# Point mutations in a nanobody designed against HspQ

Target, the bacterial heat shock protein HspQ: MDRSHNTKTIPASTDPAAPPQGVSGAAPLIAHARFRIGDTVRHRMFGFRGVVFDIDPVFANSEDWYEAIPAASRPARDQPFYHLFADNGESSYVAYVSQQNLVVDESGDPIDHPAIDALFEQQEDGSYELDPSRWH

Starting nanobody (VHH): QVKLQESGGGLVQPGESLTLSCAVSVRRLRHWQMGWYRQAPGKQREMVASIDFGINQPYLDSVKGRFTVSRDNTKNTVKLQMNSLKPEDTAIYYCNADQRIDGYDFPYWGQGTQVTVSS

The site on HspQ comprised a helical patch around Trp65, a strand running from Tyr93 to Ser98, the acidic pair Asp54 and Asp56, and a nonpolar surface near Ala115 and Leu119. In the starting model, the nanobody's CDR3 lay against the first two, CDR1 faced the acidic pair, and CDR2 met the nonpolar surface. Residues are numbered sequentially along each chain, not by an antibody scheme. All structures and mutational effects were predicted by computation, and none was measured.

## Trial 1: D102E

Asp102 in CDR3 hydrogen-bonded to target His43 and Asn101 and paired its backbone with that of target Tyr96. According to the prediction, the D102E variant bound the target better than the starting design, and it became the running best. Glu102 kept these bonds, added others to target Ser98, and packed against target Ile69 and Val97. The extra methylene probably brought the carboxylate within reach of more partners.

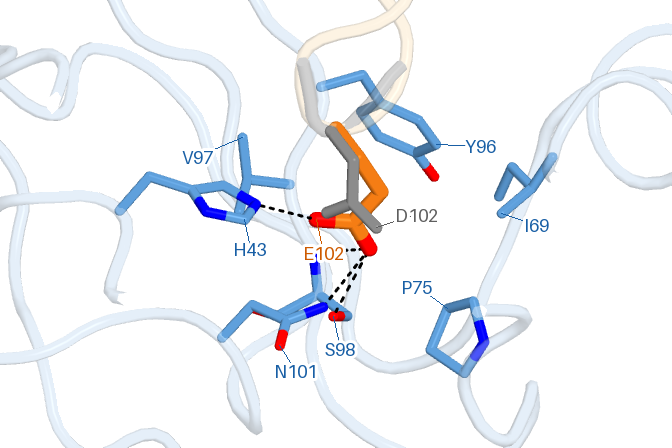
D102E, with the old side chain in gray, the new one in orange, and target residues including His43, Ser98 and Asn101 in blue. Only one of the repeated predictions is pictured each time, with dashes for its possible hydrogen bonds; a bond that most other predictions lack is treated as absent in the text.

## Trial 2: F106I

Phe106 in CDR3 rested on target Trp65 and Ala68. Binding was modelled for the F106I variant, and the result was a gain over the running best, so the mutation was kept. Ile106 retained only the Ala68 contact, while binder Val2 gained a backbone hydrogen bond to target Asp64. A more compact nonpolar group may have let the binder settle against this helix.

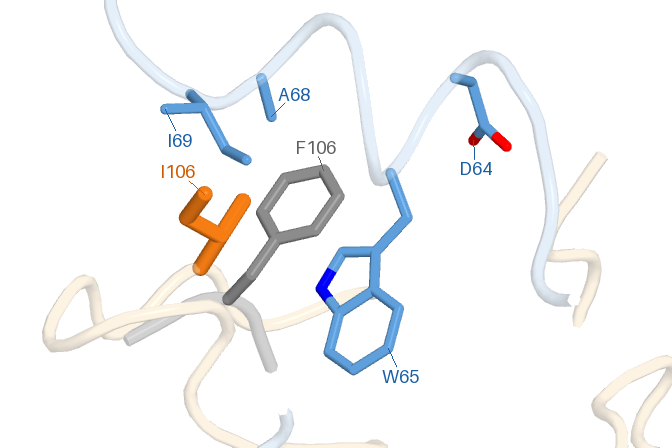
F106I beside target Asp64, Trp65 and Ala68.

## Trial 3: R100W

Arg100 in CDR3 lay against target Tyr93 and Ala95, with backbone hydrogen bonds to target Val94 and Tyr96. Once R100W was made, the predicted interaction remained about as in the running best, and arginine stayed. Trp100 reproduced all of these contacts, suggesting that the positive charge contributed little.

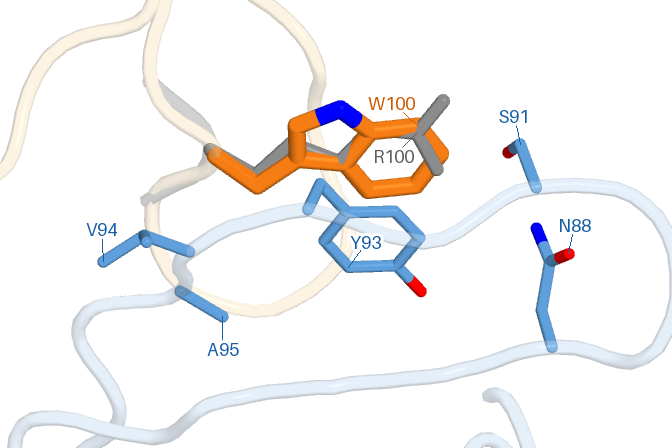
R100W beside target Tyr93, Val94 and Ala95.

## Trial 4: Y108Q

Tyr108 in CDR3 leaned on target Trp65. The Y108Q variant was predicted to bind worse than the running best and was discarded. Gln108 only grazed the tryptophan, and the salt bridge from binder Arg28 to target Asp56 was lost, although other CDR1 contacts formed. A flexible amide was probably a poor substitute for a broad ring against the indole.

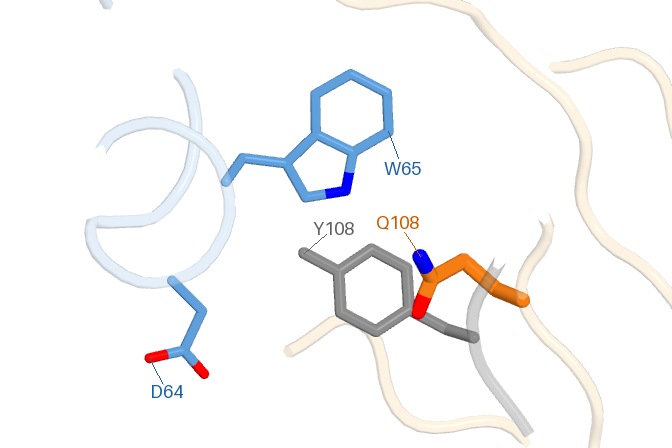
Y108Q with target Asp64 and Trp65.

## Trial 5: R100T

Binder Arg100, which covered target Tyr93 and Ala95, was changed to threonine. Computed binding for R100T showed a loss relative to the running best, and the mutation was dropped. Thr100 kept the backbone pairing and the Tyr93 contact but no longer reached Ala95, and binder Glu102 lost its hydrogen bond to target His43. Since tryptophan had been tolerated, reduced coverage of the strand was a likelier cause than loss of charge.

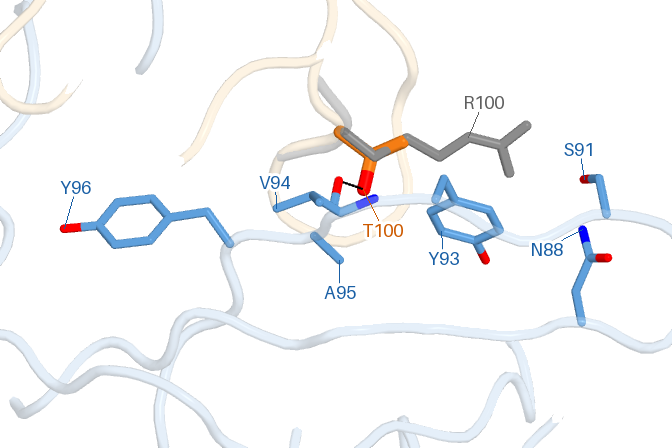
R100T along target residues Tyr93 to Tyr96.

## Trial 6: I101V

Ile101 in CDR3 sat among target Phe59, Trp65 and Ile69. Once I101V was made, the modelled interaction was undermined, so the running best kept isoleucine. Val101 still met Trp65 and Ile69 but fell short of Phe59. Removing one carbon apparently left this hydrophobic cluster underfilled.

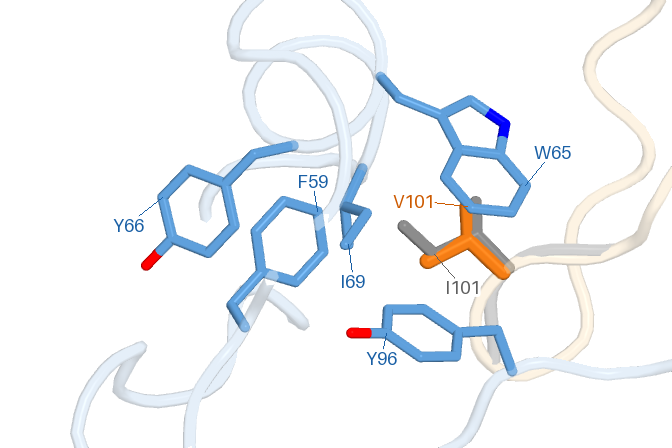
I101V among target Phe59, Trp65 and Ile69.

## Trial 7: G54L

Gly54 in CDR2 made no consistent contact with the target. According to the prediction, the G54L variant bound better than the running best, which it replaced. Leu54 packed against target Pro114, Ala115 and Ala118, while binder Ile55 gave up its contact with Ala115. The gain plausibly came from burying more of this nonpolar helical surface.

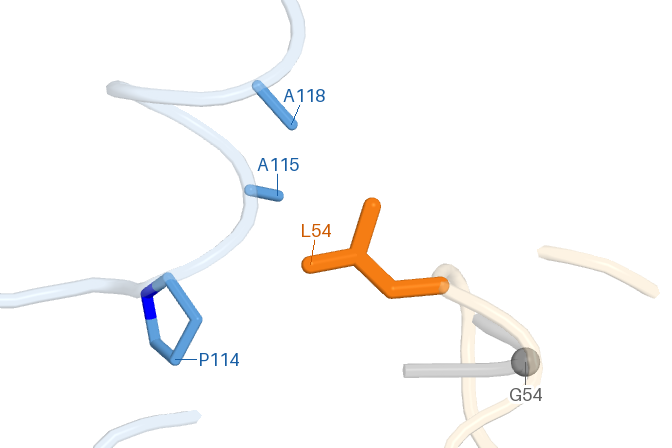
G54L facing target Pro114, Ala115 and Ala118.

## Trial 8: I106R

Binder Ile106 touched target Ala68. Binding was computed for the I106R variant, and the result was a loss relative to the running best, so isoleucine remained. Arg106 formed a salt bridge with target Asp64 and contacted target Trp65 and Ala68, but binder Val2 no longer packed on Asp64, and binder Tyr104 lost a hydrogen bond to target Ser73. Like phenylalanine, arginine may have been too large here, and the new ion pair may not have repaid the cost of shedding water.

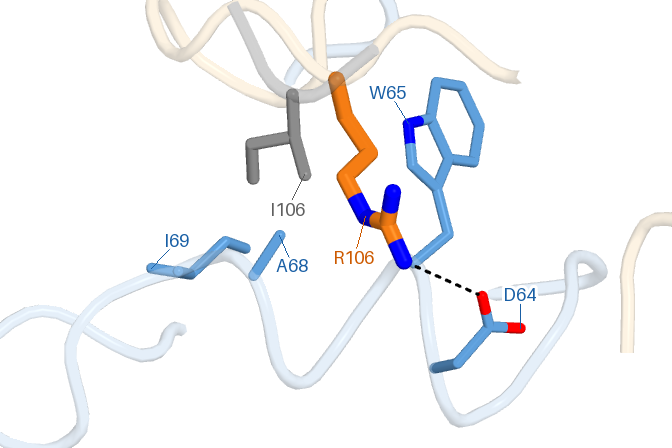
I106R near target Asp64, Trp65 and Ala68.

## Trial 9: R28K

Arg28 in CDR1 formed a salt bridge with target Asp54. With R28K in place, the predicted interaction was essentially preserved, and the running best was left unchanged. Lys28 bridged to both Asp54 and Asp56 of the target. Either cation seemed able to complement this acidic patch.

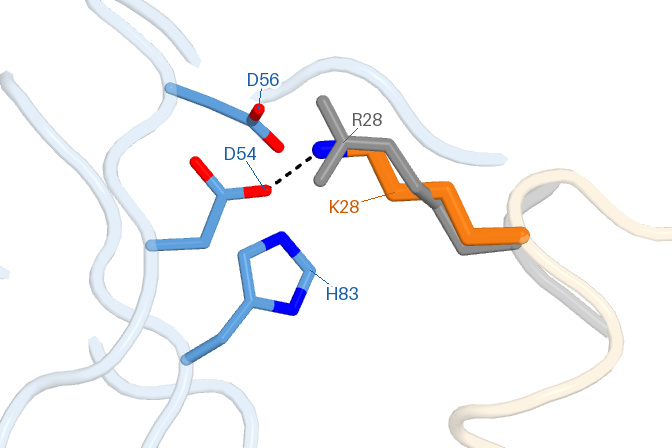
R28K with target Asp54, Asp56 and His83.

## Trial 10: E102F

Binder Glu102 hydrogen-bonded to target His43, Ser98 and Asn101 and paired with the backbone of target Tyr96. The E102F variant was predicted to bind far worse than the running best and was rejected. The nanobody shifted, leaving Phe102 against target Tyr93 with its backbone bonded to target Val94. A phenyl ring cannot replace a carboxylate's hydrogen bonds, whose loss probably let CDR3 slip along the strand.

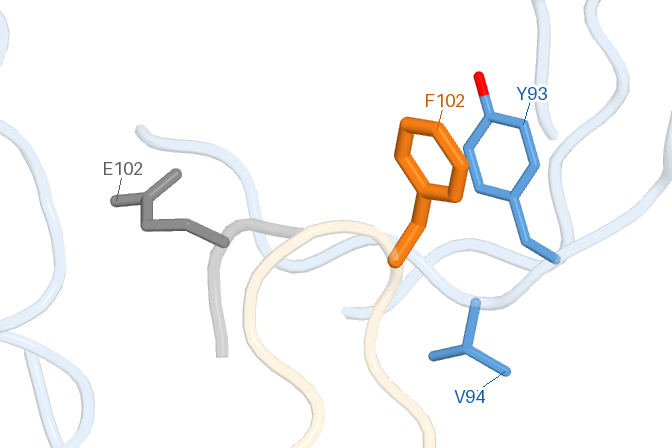
E102F near target Tyr93 and Val94, with the earlier binder superimposed on the variant's pose.

## Trial 11: E102V

The same binder glutamate, held by target His43, Ser98 and Asn101, was changed to valine. Modelled binding for E102V showed a large loss relative to the running best, and glutamate was retained. The nanobody again moved, with Val102 contacting target Phe48 and Tyr93 and pairing with the backbone of target Val94. Similar slippage with small and large nonpolar residues pointed to the missing polar bonds rather than to size.

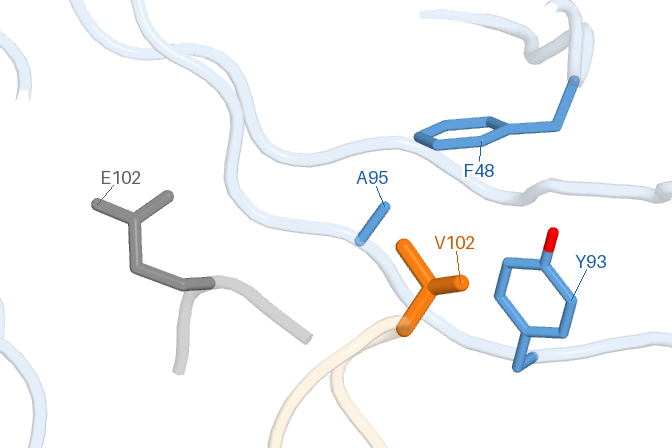
E102V near target Phe48, Tyr93 and Ala95, with the earlier binder superimposed on the variant's pose.

## Trial 12: Y104K

Tyr104 in CDR3 nestled against target Phe46, Ile69 and Pro70 and hydrogen-bonded to target Ser73. Once Y104K was made, the predicted interaction was severely undermined, and the running best stood. Lys104 kept only a glancing contact with Pro70. This largely nonpolar niche probably needed the ring's surface and offered little to a charged amine.

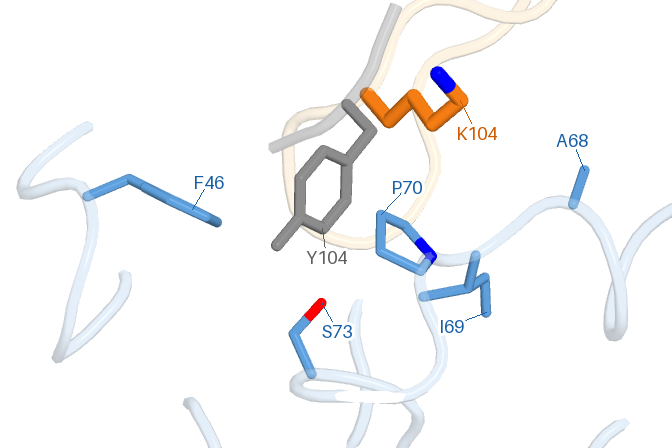
Y104K with target Phe46, Ile69, Pro70 and Ser73.

## Trial 13: I101T

Binder Ile101, in contact with target Phe59, Trp65 and Ile69, was changed to threonine. According to the prediction, the I101T variant bound far worse than the running best, and it was set aside. The nanobody changed position, and Thr101 kept only the Ile69 contact. Threonine is about as small as valine but also polar, which could explain the heavier penalty in a hydrophobic cluster.

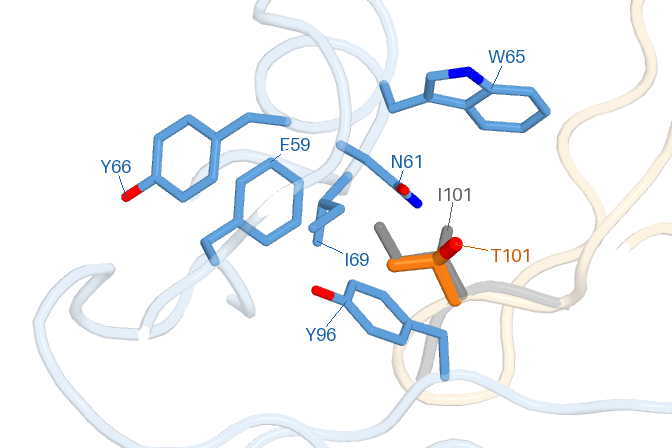
I101T among target Phe59, Trp65 and Ile69.

## Trial 14: R100N

Binder Arg100 still lay over target Tyr93 and Ala95 and paired with the backbone of target Val94 and Tyr96. Binding was modelled for the R100N variant, and the result was approximate parity with the running best, so the mutation was not adopted. Asn100 lost the bond to Val94 but kept the other contacts. Every tolerated residue at this position thus reached Ala95, consistent with coverage mattering more than charge.

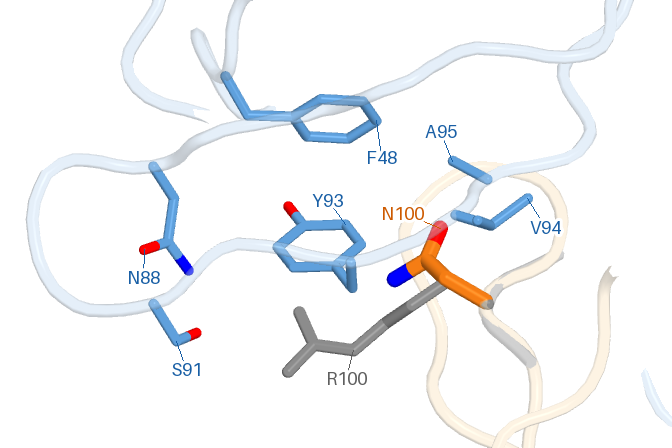
R100N beside target Tyr93, Val94 and Ala95.

## Trial 15: W32Y

Trp32 in CDR1 packed against target Trp65. Once W32Y was made, the computed interaction was much weaker than in the running best, and tryptophan was kept. Tyr32 still touched Trp65, while other contacts rearranged, including the loss of packing between binder Phe53 and target Phe53. The contacts did not readily explain so large an effect, although the indole may have helped position neighbouring loops.

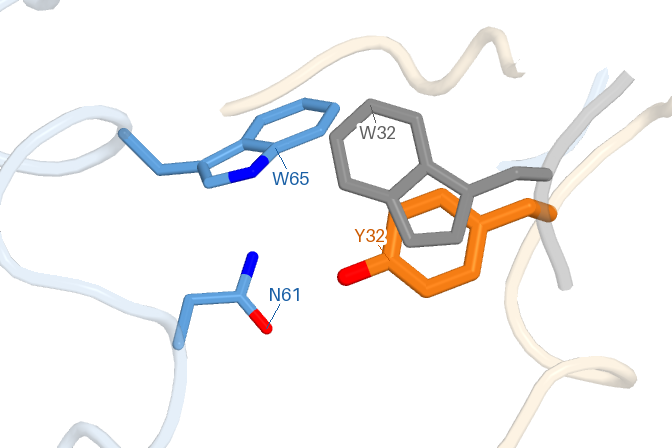
W32Y with target Asn61 and Trp65.

## D102E/F106I/G54L

The best design overall carried D102E/F106I/G54L. It was predicted to bind far better than the starting nanobody, and its interface was modelled with confidence.

Final sequence: QVKLQESGGGLVQPGESLTLSCAVSVRRLRHWQMGWYRQAPGKQREMVASIDFLINQPYLDSVKGRFTVSRDNTKNTVKLQMNSLKPEDTAIYYCNADQRIEGYDIPYWGQGTQVTVSS

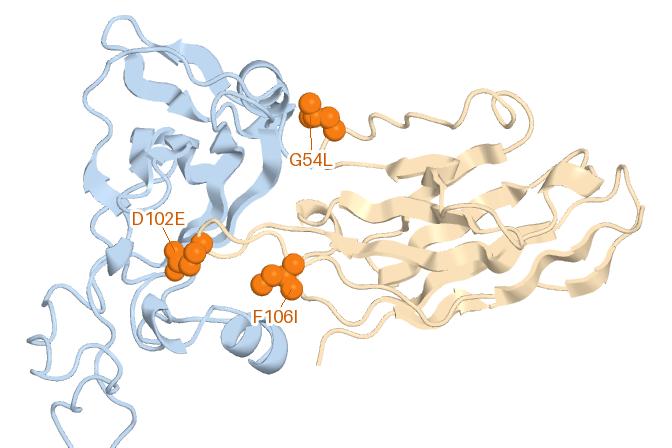
The final complex, with HspQ in pale blue, the nanobody in pale orange and the D102E/F106I/G54L side chains as orange spheres.

The predictions favored a binder whose CDR3 paired with the target strand at Val94 and Tyr96 and was anchored by its side chains. These were glutamate at 102 for target His43, Ser98 and Asn101, isoleucine at 101 reaching target Phe59, and tyrosine at 104 against target Phe46, Ile69 and Pro70. Around target Trp65 and Ala68, they favored tryptophan at binder position 32, tyrosine at 108 and a compact isoleucine at 106. A leucine at binder position 54 usefully covered the nonpolar surface around target Ala115.

Binder position 28 accepted either arginine or lysine, and position 100 accepted varied side chains that covered both target Tyr93 and Ala95. The changes most strongly disfavored were nonpolar residues at 102, threonine at 101, lysine at 104 and even the conservative tyrosine at 32. Valine at 101, threonine at 100, glutamine at 108 and arginine at 106 also reduced predicted binding, the last despite adding a salt bridge.